# Sequence edits to a minibinder against a SnoaL-like domain protein

The target is a SnoaL-like domain protein from Corynebacterium.

Target sequence: MSSALNTVNTYFSNLAEGRVPEALALLADDVIWHQPGANKFSGTHTGPGAVASILGQMADDTSGTFIVAPTGPAMVNEDHVTVPLSFSGTKGSQSLDQPGIDLLIVRDGRIAEVYLFSSDPDAEDRFWGN

Starting minibinder: SEEEERIMREVEKAFNRFEWALWYKVQKNPDLTEEEVYDKGKRMLEKVYENLLRRFPGRLSPELEREIGEYLEREFRKALEELRQ

The predicted pose of the binder on its target:
Amino acid sequence: MSSALNTVNTYFSNLAEGRVPEALALLADDVIWHQPGANKFSGTHTGPGAVASILGQMADDTSGTFIVAPTGPAMVNEDHVTVPLSFSGTKGSQSLDQPGIDLLIVRDGRIAEVYLFSSDPDAEDRFWGN
Amino acid sequence: SEEEERIMREVEKAFNRFEWALWYKVQKNPDLTEEEVYDKGKRMLEKVYENLLRRFPGRLSPELEREIGEYLEREFRKALEELRQ
């Protein structure tokens, strides 16, 4: 099992178990995180603190119901890993439940860069809002 | 039972996420009083409970629903005590 694959699998295992601090600990100090779309979370975020802020705001908006979970195996090419996933949550009377893909780039056992690809970015934009 | 154990593991995971979310909210709002933290946390936890009930349609006996509610309330009280320290 590649080092990149092991890092990514551990990251998602921690998320699945609700161990958010442990998942965040796998991010590089200079991690670059790319969120799709045109919502309040969209764009480029740098550093584990910025990622924690996004996750915290998402959790607050959804009263802790927001879940990101792999739907199939992580796939690796050198230091690039793709993970098919679903993300779901409830925000008042609104709900989101859609598939997507994370592309994760691993460097020195840490996640250095992430791109989220959402299957329906317009639905995601409506859910998160501005 | 094995299914009940699986459901309760999902409940535990949901509580872990909630606990981190509550911690994050308190960290961002250091002026909140203990009563305000309790009130906000309780409302958030009610949403978590409602969400959990919807995740297991037709699979929750009234006894298991009560067990879930009791678990969440007990763990919430522990989390509040930890936040005081």

All structures and binding outcomes here are predictions, with no measurements behind them.

## Candidate 1

Lys13Arg/Trp20Val/Lys25Met/Lys47Glu edits the starting binder, which is the current lead. Binder Lys13 and Lys25 form salt bridges with target Glu17 and Asp60, respectively. Trp20 rests against target Val20, Pro21, Leu55 and Gly56, and Lys47 meets target Ser63. The combination is computed to be strongly unfavorable. No reliable binding arrangement emerges, and the loss cannot be assigned to one edit.

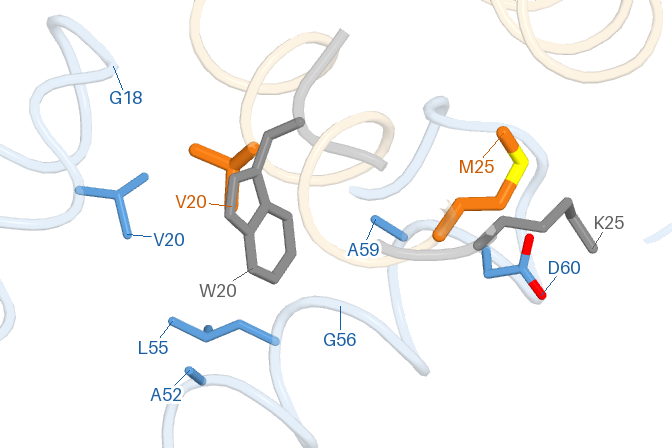
Trp20Val/Lys25Met near target Val20, Leu55 and Asp60, with old side chains gray, new ones orange and target residues blue. Only one of the repeated predictions is pictured each time, with dashes for its possible hydrogen bonds; only those that persist from model to model count as bonds in the text.

## Candidate 2

Lys13Phe/Asn16Gln/Arg17Gln/Lys25Arg replaces both salt-bridging lysines, along with Asn16, which hydrogen-bonds to the backbone of target Glu17, and Arg17, which touches target Ile67. This candidate comes out far behind in the prediction. Its placement is too uncertain for new contacts to be read.

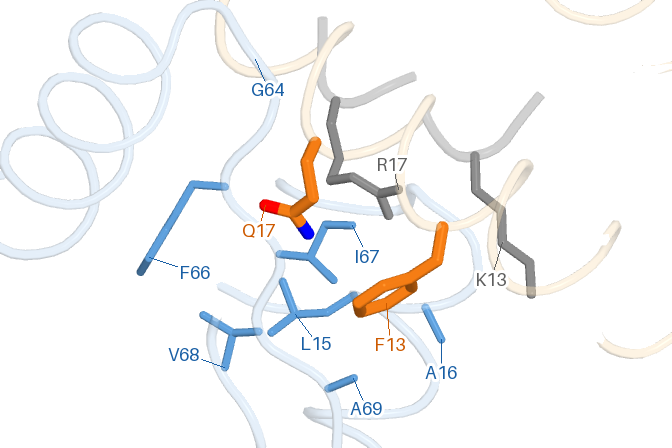
Lys13Phe/Arg17Gln near target Ala16, Gly64 and Ile67.

## Candidate 3

Lys13Glu reverses the charge of the binder residue paired with target Glu17. By the model, the candidate is much less likely to bind. It finds no dependable position on the target, plausibly because an attraction becomes a repulsion between carboxylates.

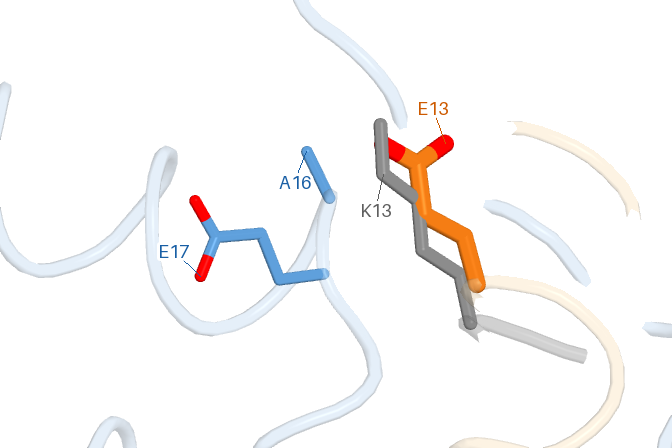
Lys13Glu beside target Ala16 and Glu17.

## Candidate 4

Lys13Glu/Trp20Phe/Lys25Tyr/Met44Leu alters the two salt-bridging lysines, the tryptophan on the target's nonpolar patch, and Met44, which contacts target Ser63. The set is computed to be unfavorable. Both original salt bridges disappear, although Phe20 reaches target Ala59 and binder Lys40 pairs with target Asp60. The setback is smaller than with Lys13Glu alone, suggesting that the other edits together partly compensate.

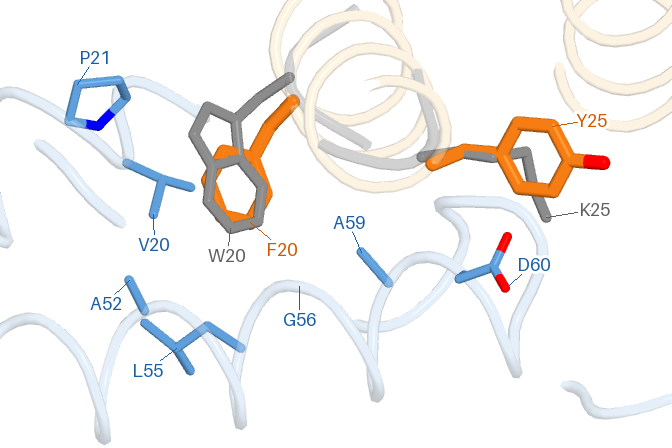
Trp20Phe/Lys25Tyr near target Val20, Ala59 and Asp60.

## Candidate 5

Ala21Gly removes a methyl group that grazes target Ala59. The candidate falls behind the current lead in the prediction. Contacts change little, apart from binder Trp20 reaching target Ala52, so the cost may lie in glycine's tendency to destabilize helices.

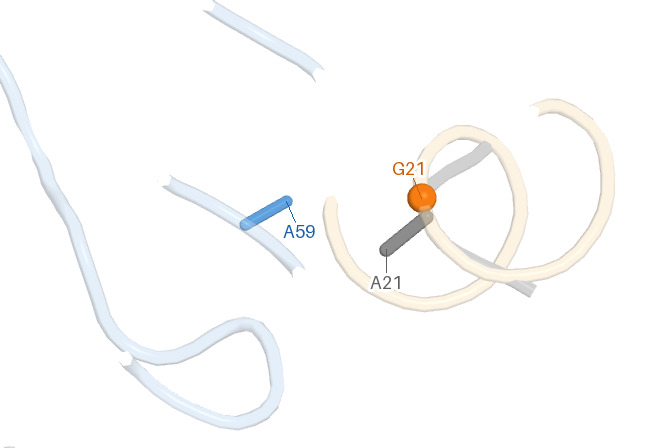
Ala21Gly beside target Ala59.

## Candidate 6

Asn16Ser/Arg17Trp/Tyr24Trp/Met44Ile changes residues that touch target Glu17, Ile67, Ser53 and Ser63, respectively, with Asn16 and Tyr24 making hydrogen bonds. Binding becomes far less likely, by the model. The complex is poorly defined, and lost hydrogen bonds and added bulk are both possible causes.

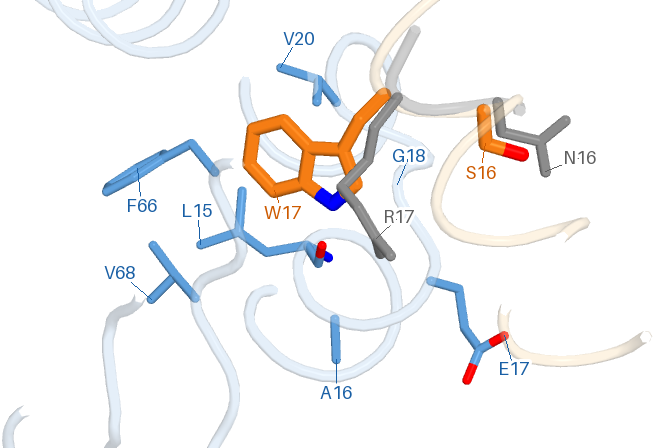
Asn16Ser/Arg17Trp near target Ala16, Glu17 and Gly18.

## Candidate 7

Trp20Val acts alone on the ring covering target Val20, Pro21, Leu55 and Gly56. It is computed to be highly unfavorable. No convincing complex forms, probably because valine is too short to cover this patch and is also a poor fit for a helix.

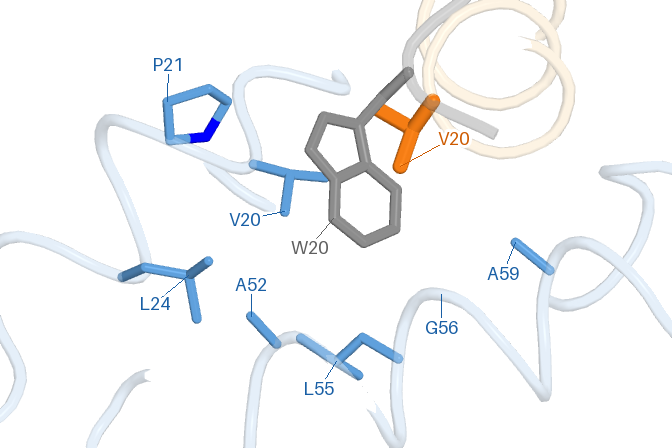
Trp20Val facing target Val20, Pro21 and Leu55.

## Candidate 8

Trp20Phe replaces the same tryptophan on the nonpolar patch with a smaller aromatic residue. The candidate comes out ahead in the prediction and becomes the current lead. Phe20 keeps target Val20, Pro21 and Gly56 and trades target Leu55 for Ala59. Binder Arg17, Ala21 and Tyr24 gain contacts with target Gly64, Ala59 and Gln57, respectively. The smaller ring may let the first helix settle closer while still covering the patch.

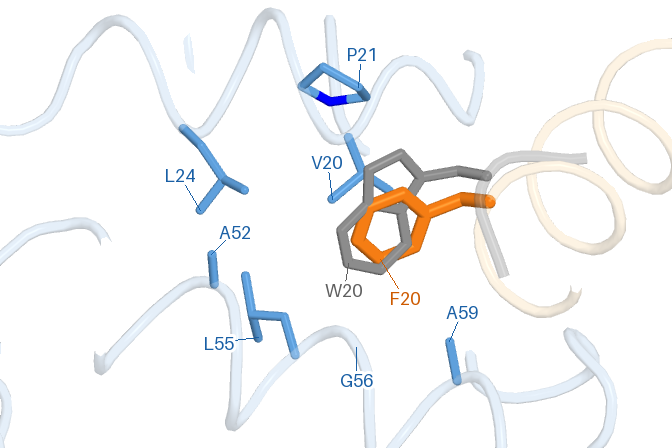
Trp20Phe facing target Val20, Pro21, Gly56 and Ala59.

## Candidate 9

Pro62Glu edits a residue in the binder's third helix that has no lasting target contact. The prediction is essentially unchanged, and the edit is not kept. Glu62 also stays clear of the target, which likely explains the neutral result.

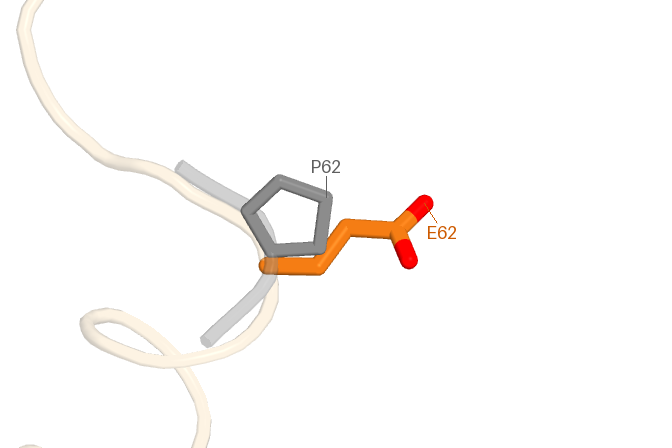
Pro62Glu, with no target residue near enough to draw.

## Candidate 10

Lys13Ala/Arg17Asn/Lys25Asp/Lys47His replaces basic residues. The lysines meet target Glu17, Asp60 and Ser63, while Arg17 hydrogen-bonds to the backbone of target Ala16 and touches target Gly64 and Ile67. The candidate is far less likely to bind, by the model. It cannot be placed reliably, perhaps because it loses positive charge facing the target's acidic residues and adds a carboxylate near target Asp60.

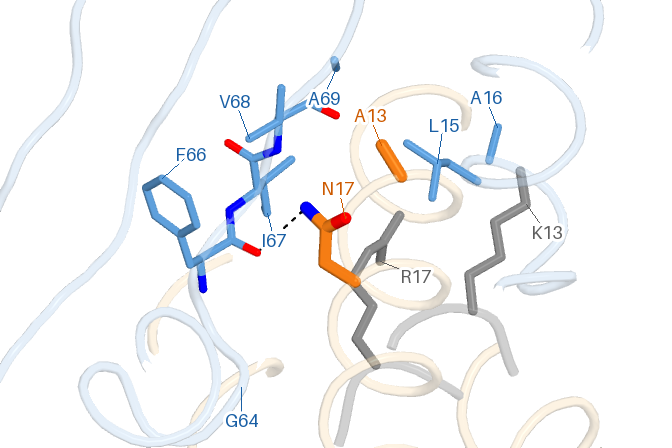
Lys13Ala/Arg17Asn near target Ala16, Gly64 and Ile67.

## Candidate 11

Lys78Val changes another third-helix residue without a persistent target contact. The edit is computed to be about neutral, and the current lead stays. Val78 makes no steady contact either, so the position appears to matter little to the interface.

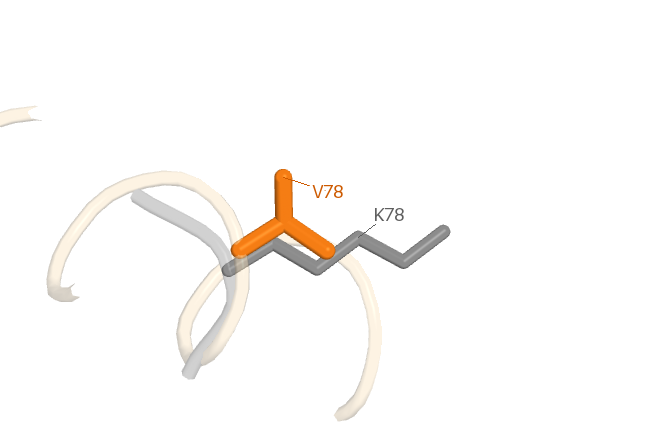
Lys78Val, with no target residue within drawing distance.

## Candidate 12

Met44Leu puts a branched side chain where methionine lies against target Ser63. The prediction places it behind the current lead. Leu44 keeps that contact, while binder Lys25 loses its close packing against target Asp60. These small shifts do not clearly explain the result.

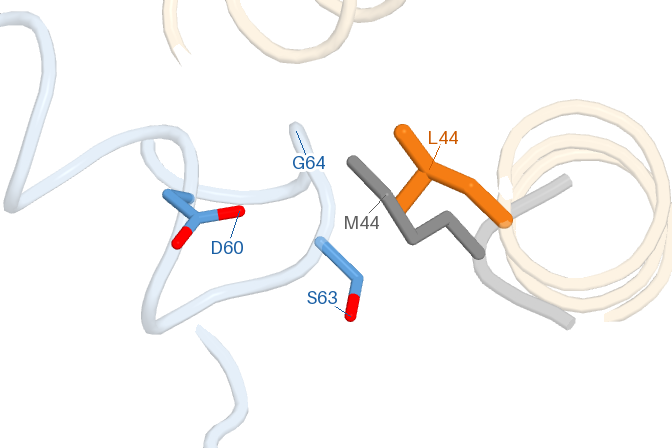
Met44Leu near target Asp60, Ser63 and Gly64.

## Candidate 13

Asn16Gln lengthens the amide side chain that hydrogen-bonds to the backbone of target Glu17 and touches target Gly18. By the model, this makes binding less likely. Gln16 retains the glycine contact but loses the hydrogen bond, suggesting that the extra methylene carries the amide out of position.

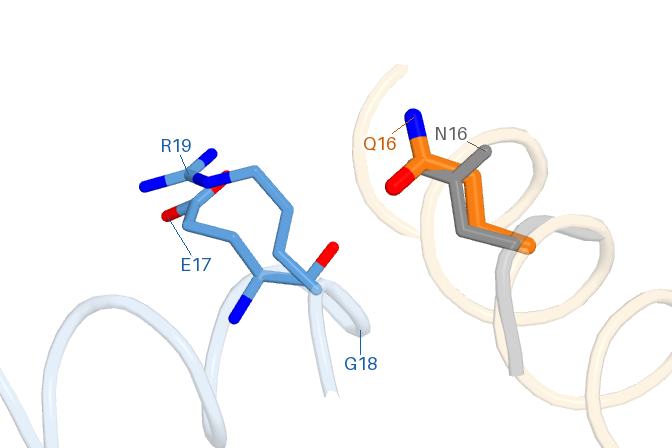
Asn16Gln beside target Glu17, Gly18 and Arg19.

## Candidate 14

Ala21Tyr introduces a large ring where alanine meets target Ala59. The edit is computed to be strongly unfavorable. Tyr21 spreads across target Val20, Leu55, Gly56 and Ala59. Despite gaining other contacts, binder Arg17 loses target Gly64 and Ile67, and Phe20 loses target Gly56. The ring probably competes with Phe20 for the patch and shifts the helix, so a residue can touch more of the target while harming the overall fit.

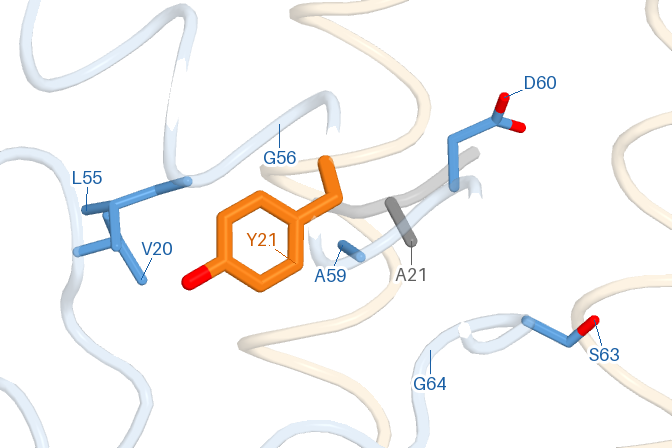
Ala21Tyr near target Val20, Leu55, Gly56 and Ala59.

## Candidate 15

In Phe18Ala/Ala21Asn/Lys25Tyr/Lys28Leu, the outgoing Ala21 and Lys25 engage target Ala59 and Asp60. Phe18 only brushes target Ser63 and Gly64, as Lys28 does target Gln57. The candidate trails far behind in the prediction. No trustworthy arrangement results; a polar group against target Ala59 and the missing salt bridge could each contribute.

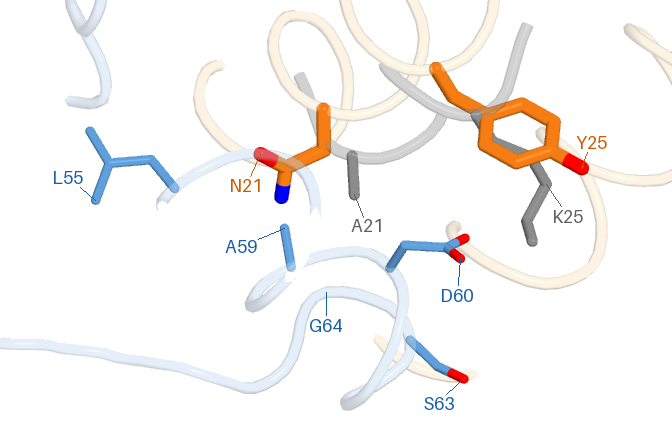
Ala21Asn/Lys25Tyr near target Ala59, Asp60 and Ser63.

## Candidate 16

Lys13Arg/Arg17Leu/Met44Leu/Lys47Ile changes the partners of target Glu17 and Ala16 and both residues lying against target Ser63. The model rates binding much less likely. Arg13 touches target Ala16, Glu17 and Ile67 without a salt bridge, and Leu17 meets target Gly18 and Gly64 without a hydrogen bond. Leu44 and Ile47 still reach target Ser63. The lost polar interactions may add to the cost seen for Met44Leu alone.

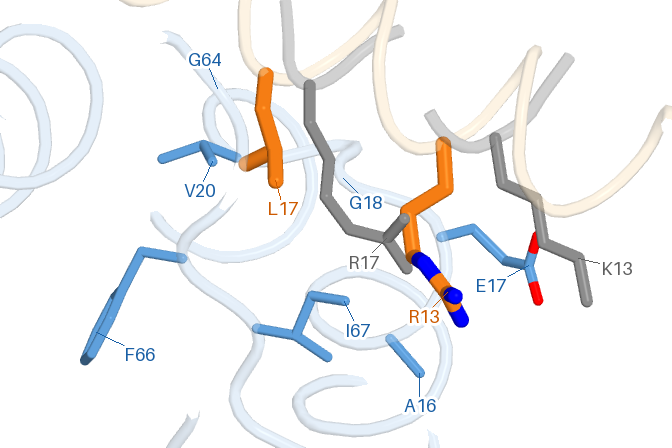
Lys13Arg/Arg17Leu near target Ala16, Glu17 and Ile67.

## Candidate 17

Arg9Gln/Arg17His/Lys47Arg/Asn51Val removes Arg9, another salt-bridge partner of target Glu17, and alters the residues contacting target Ala16, Ser63 and Thr65. Together the edits are computed to be very unfavorable. Gln9 disengages, His17 hydrogen-bonds to the backbone of target Leu15 instead of Ala16, and Phe20 loses target Pro21. Arg47 and Val51 keep their predecessors' contacts. The lost charge pair and altered loop contacts are plausible causes, though neither is isolated.

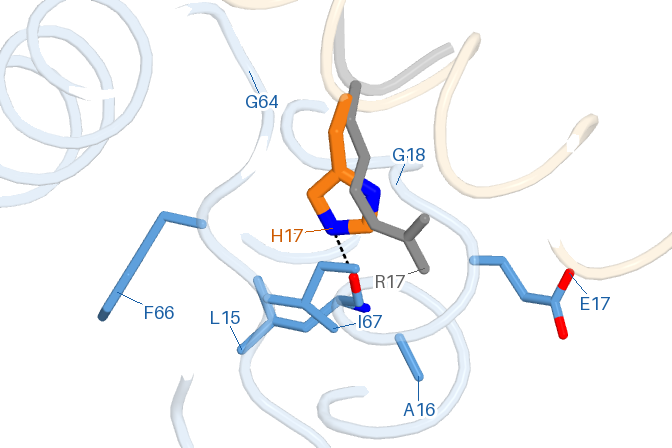
Arg17His near target Leu15, Ala16, Gly64 and Ile67.

## Candidate 18

Ala21Ile/Met44Thr/Glu65Lys/Glu73Met changes the alanine on target Ala59, the methionine on target Ser63, and two third-helix glutamates with no lasting target contact. The candidate comes out far ahead in the prediction and becomes the current lead.

Ile21 spans target Ala59, Asp60 and Ser63, while Thr44, Lys65 and Met73 make no steady target contact. Binder Phe20 gives up target Ala59 and gains target Leu24 and Ala52, the latter also reached by binder Trp23. Arg17 leaves target Gly64, and Lys25 packs less closely against target Asp60 but keeps its salt bridge. Isoleucine may fill space that alanine leaves open without the crowding of tyrosine, but no edit can be credited alone.

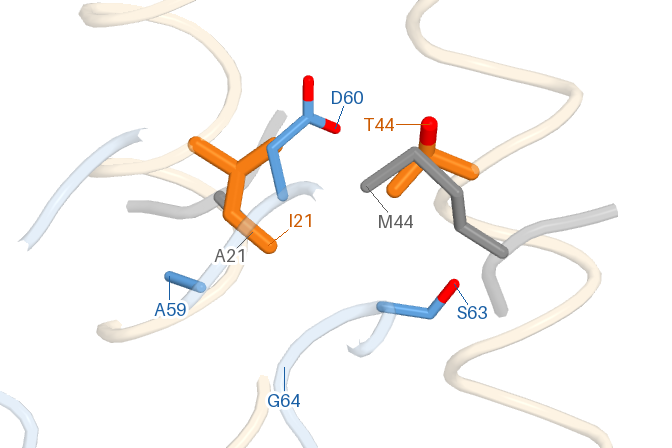
Ala21Ile/Met44Thr near target Ala59, Asp60 and Ser63.

## Final design and target preferences

Candidate 18 is the best design overall. It carries Trp20Phe/Ala21Ile/Met44Thr/Glu65Lys/Glu73Met and is predicted to be far more likely to bind than the start, with a confidently modelled interface.

Final sequence: SEEEERIMREVEKAFNRFEFILWYKVQKNPDLTEEEVYDKGKRTLEKVYENLLRRFPGRLSPELKREIGEYLMREFRKALEELRQ

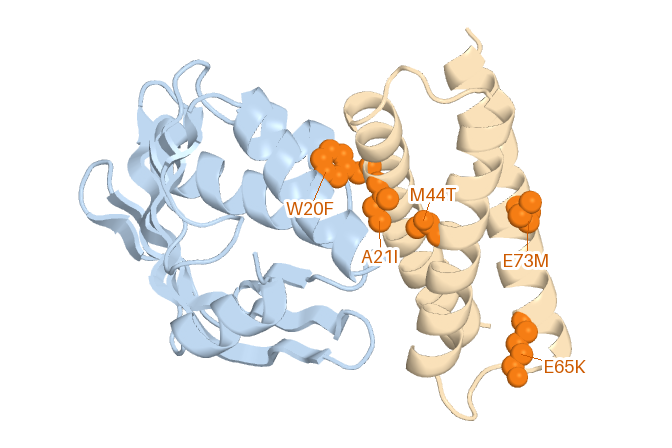
The final complex, with the target pale blue, the binder pale orange and side chains that differ from the start as orange spheres.

The predictions favor an interface carried by the binder's first helix, with a nonpolar center flanked by polar contacts. At binder position 20, phenylalanine suits the patch around target Val20 and Pro21 better than tryptophan, and valine fares poorly. Position 21 appears to suit a medium-sized aliphatic residue, although isoleucine is tested only alongside other edits. Binder Trp23 and Tyr24 extend the contact along the target helix from Ala52 to Asp60.

Around this center, the predictions favor keeping Lys13 opposite target Glu17 and the short amide of Asn16 against that residue's backbone. Combined edits suggest, less firmly, keeping Arg17 for the backbone of target Ala16 and Lys25 for target Asp60. From the second helix, Lys47 and Asn51 touch target Ser63 and Thr65, while single edits in the third helix make little difference. By the model, the binder should avoid a negative charge at position 13, a longer amide at 16, valine at 20, glycine or a bulky ring at 21, and leucine at 44.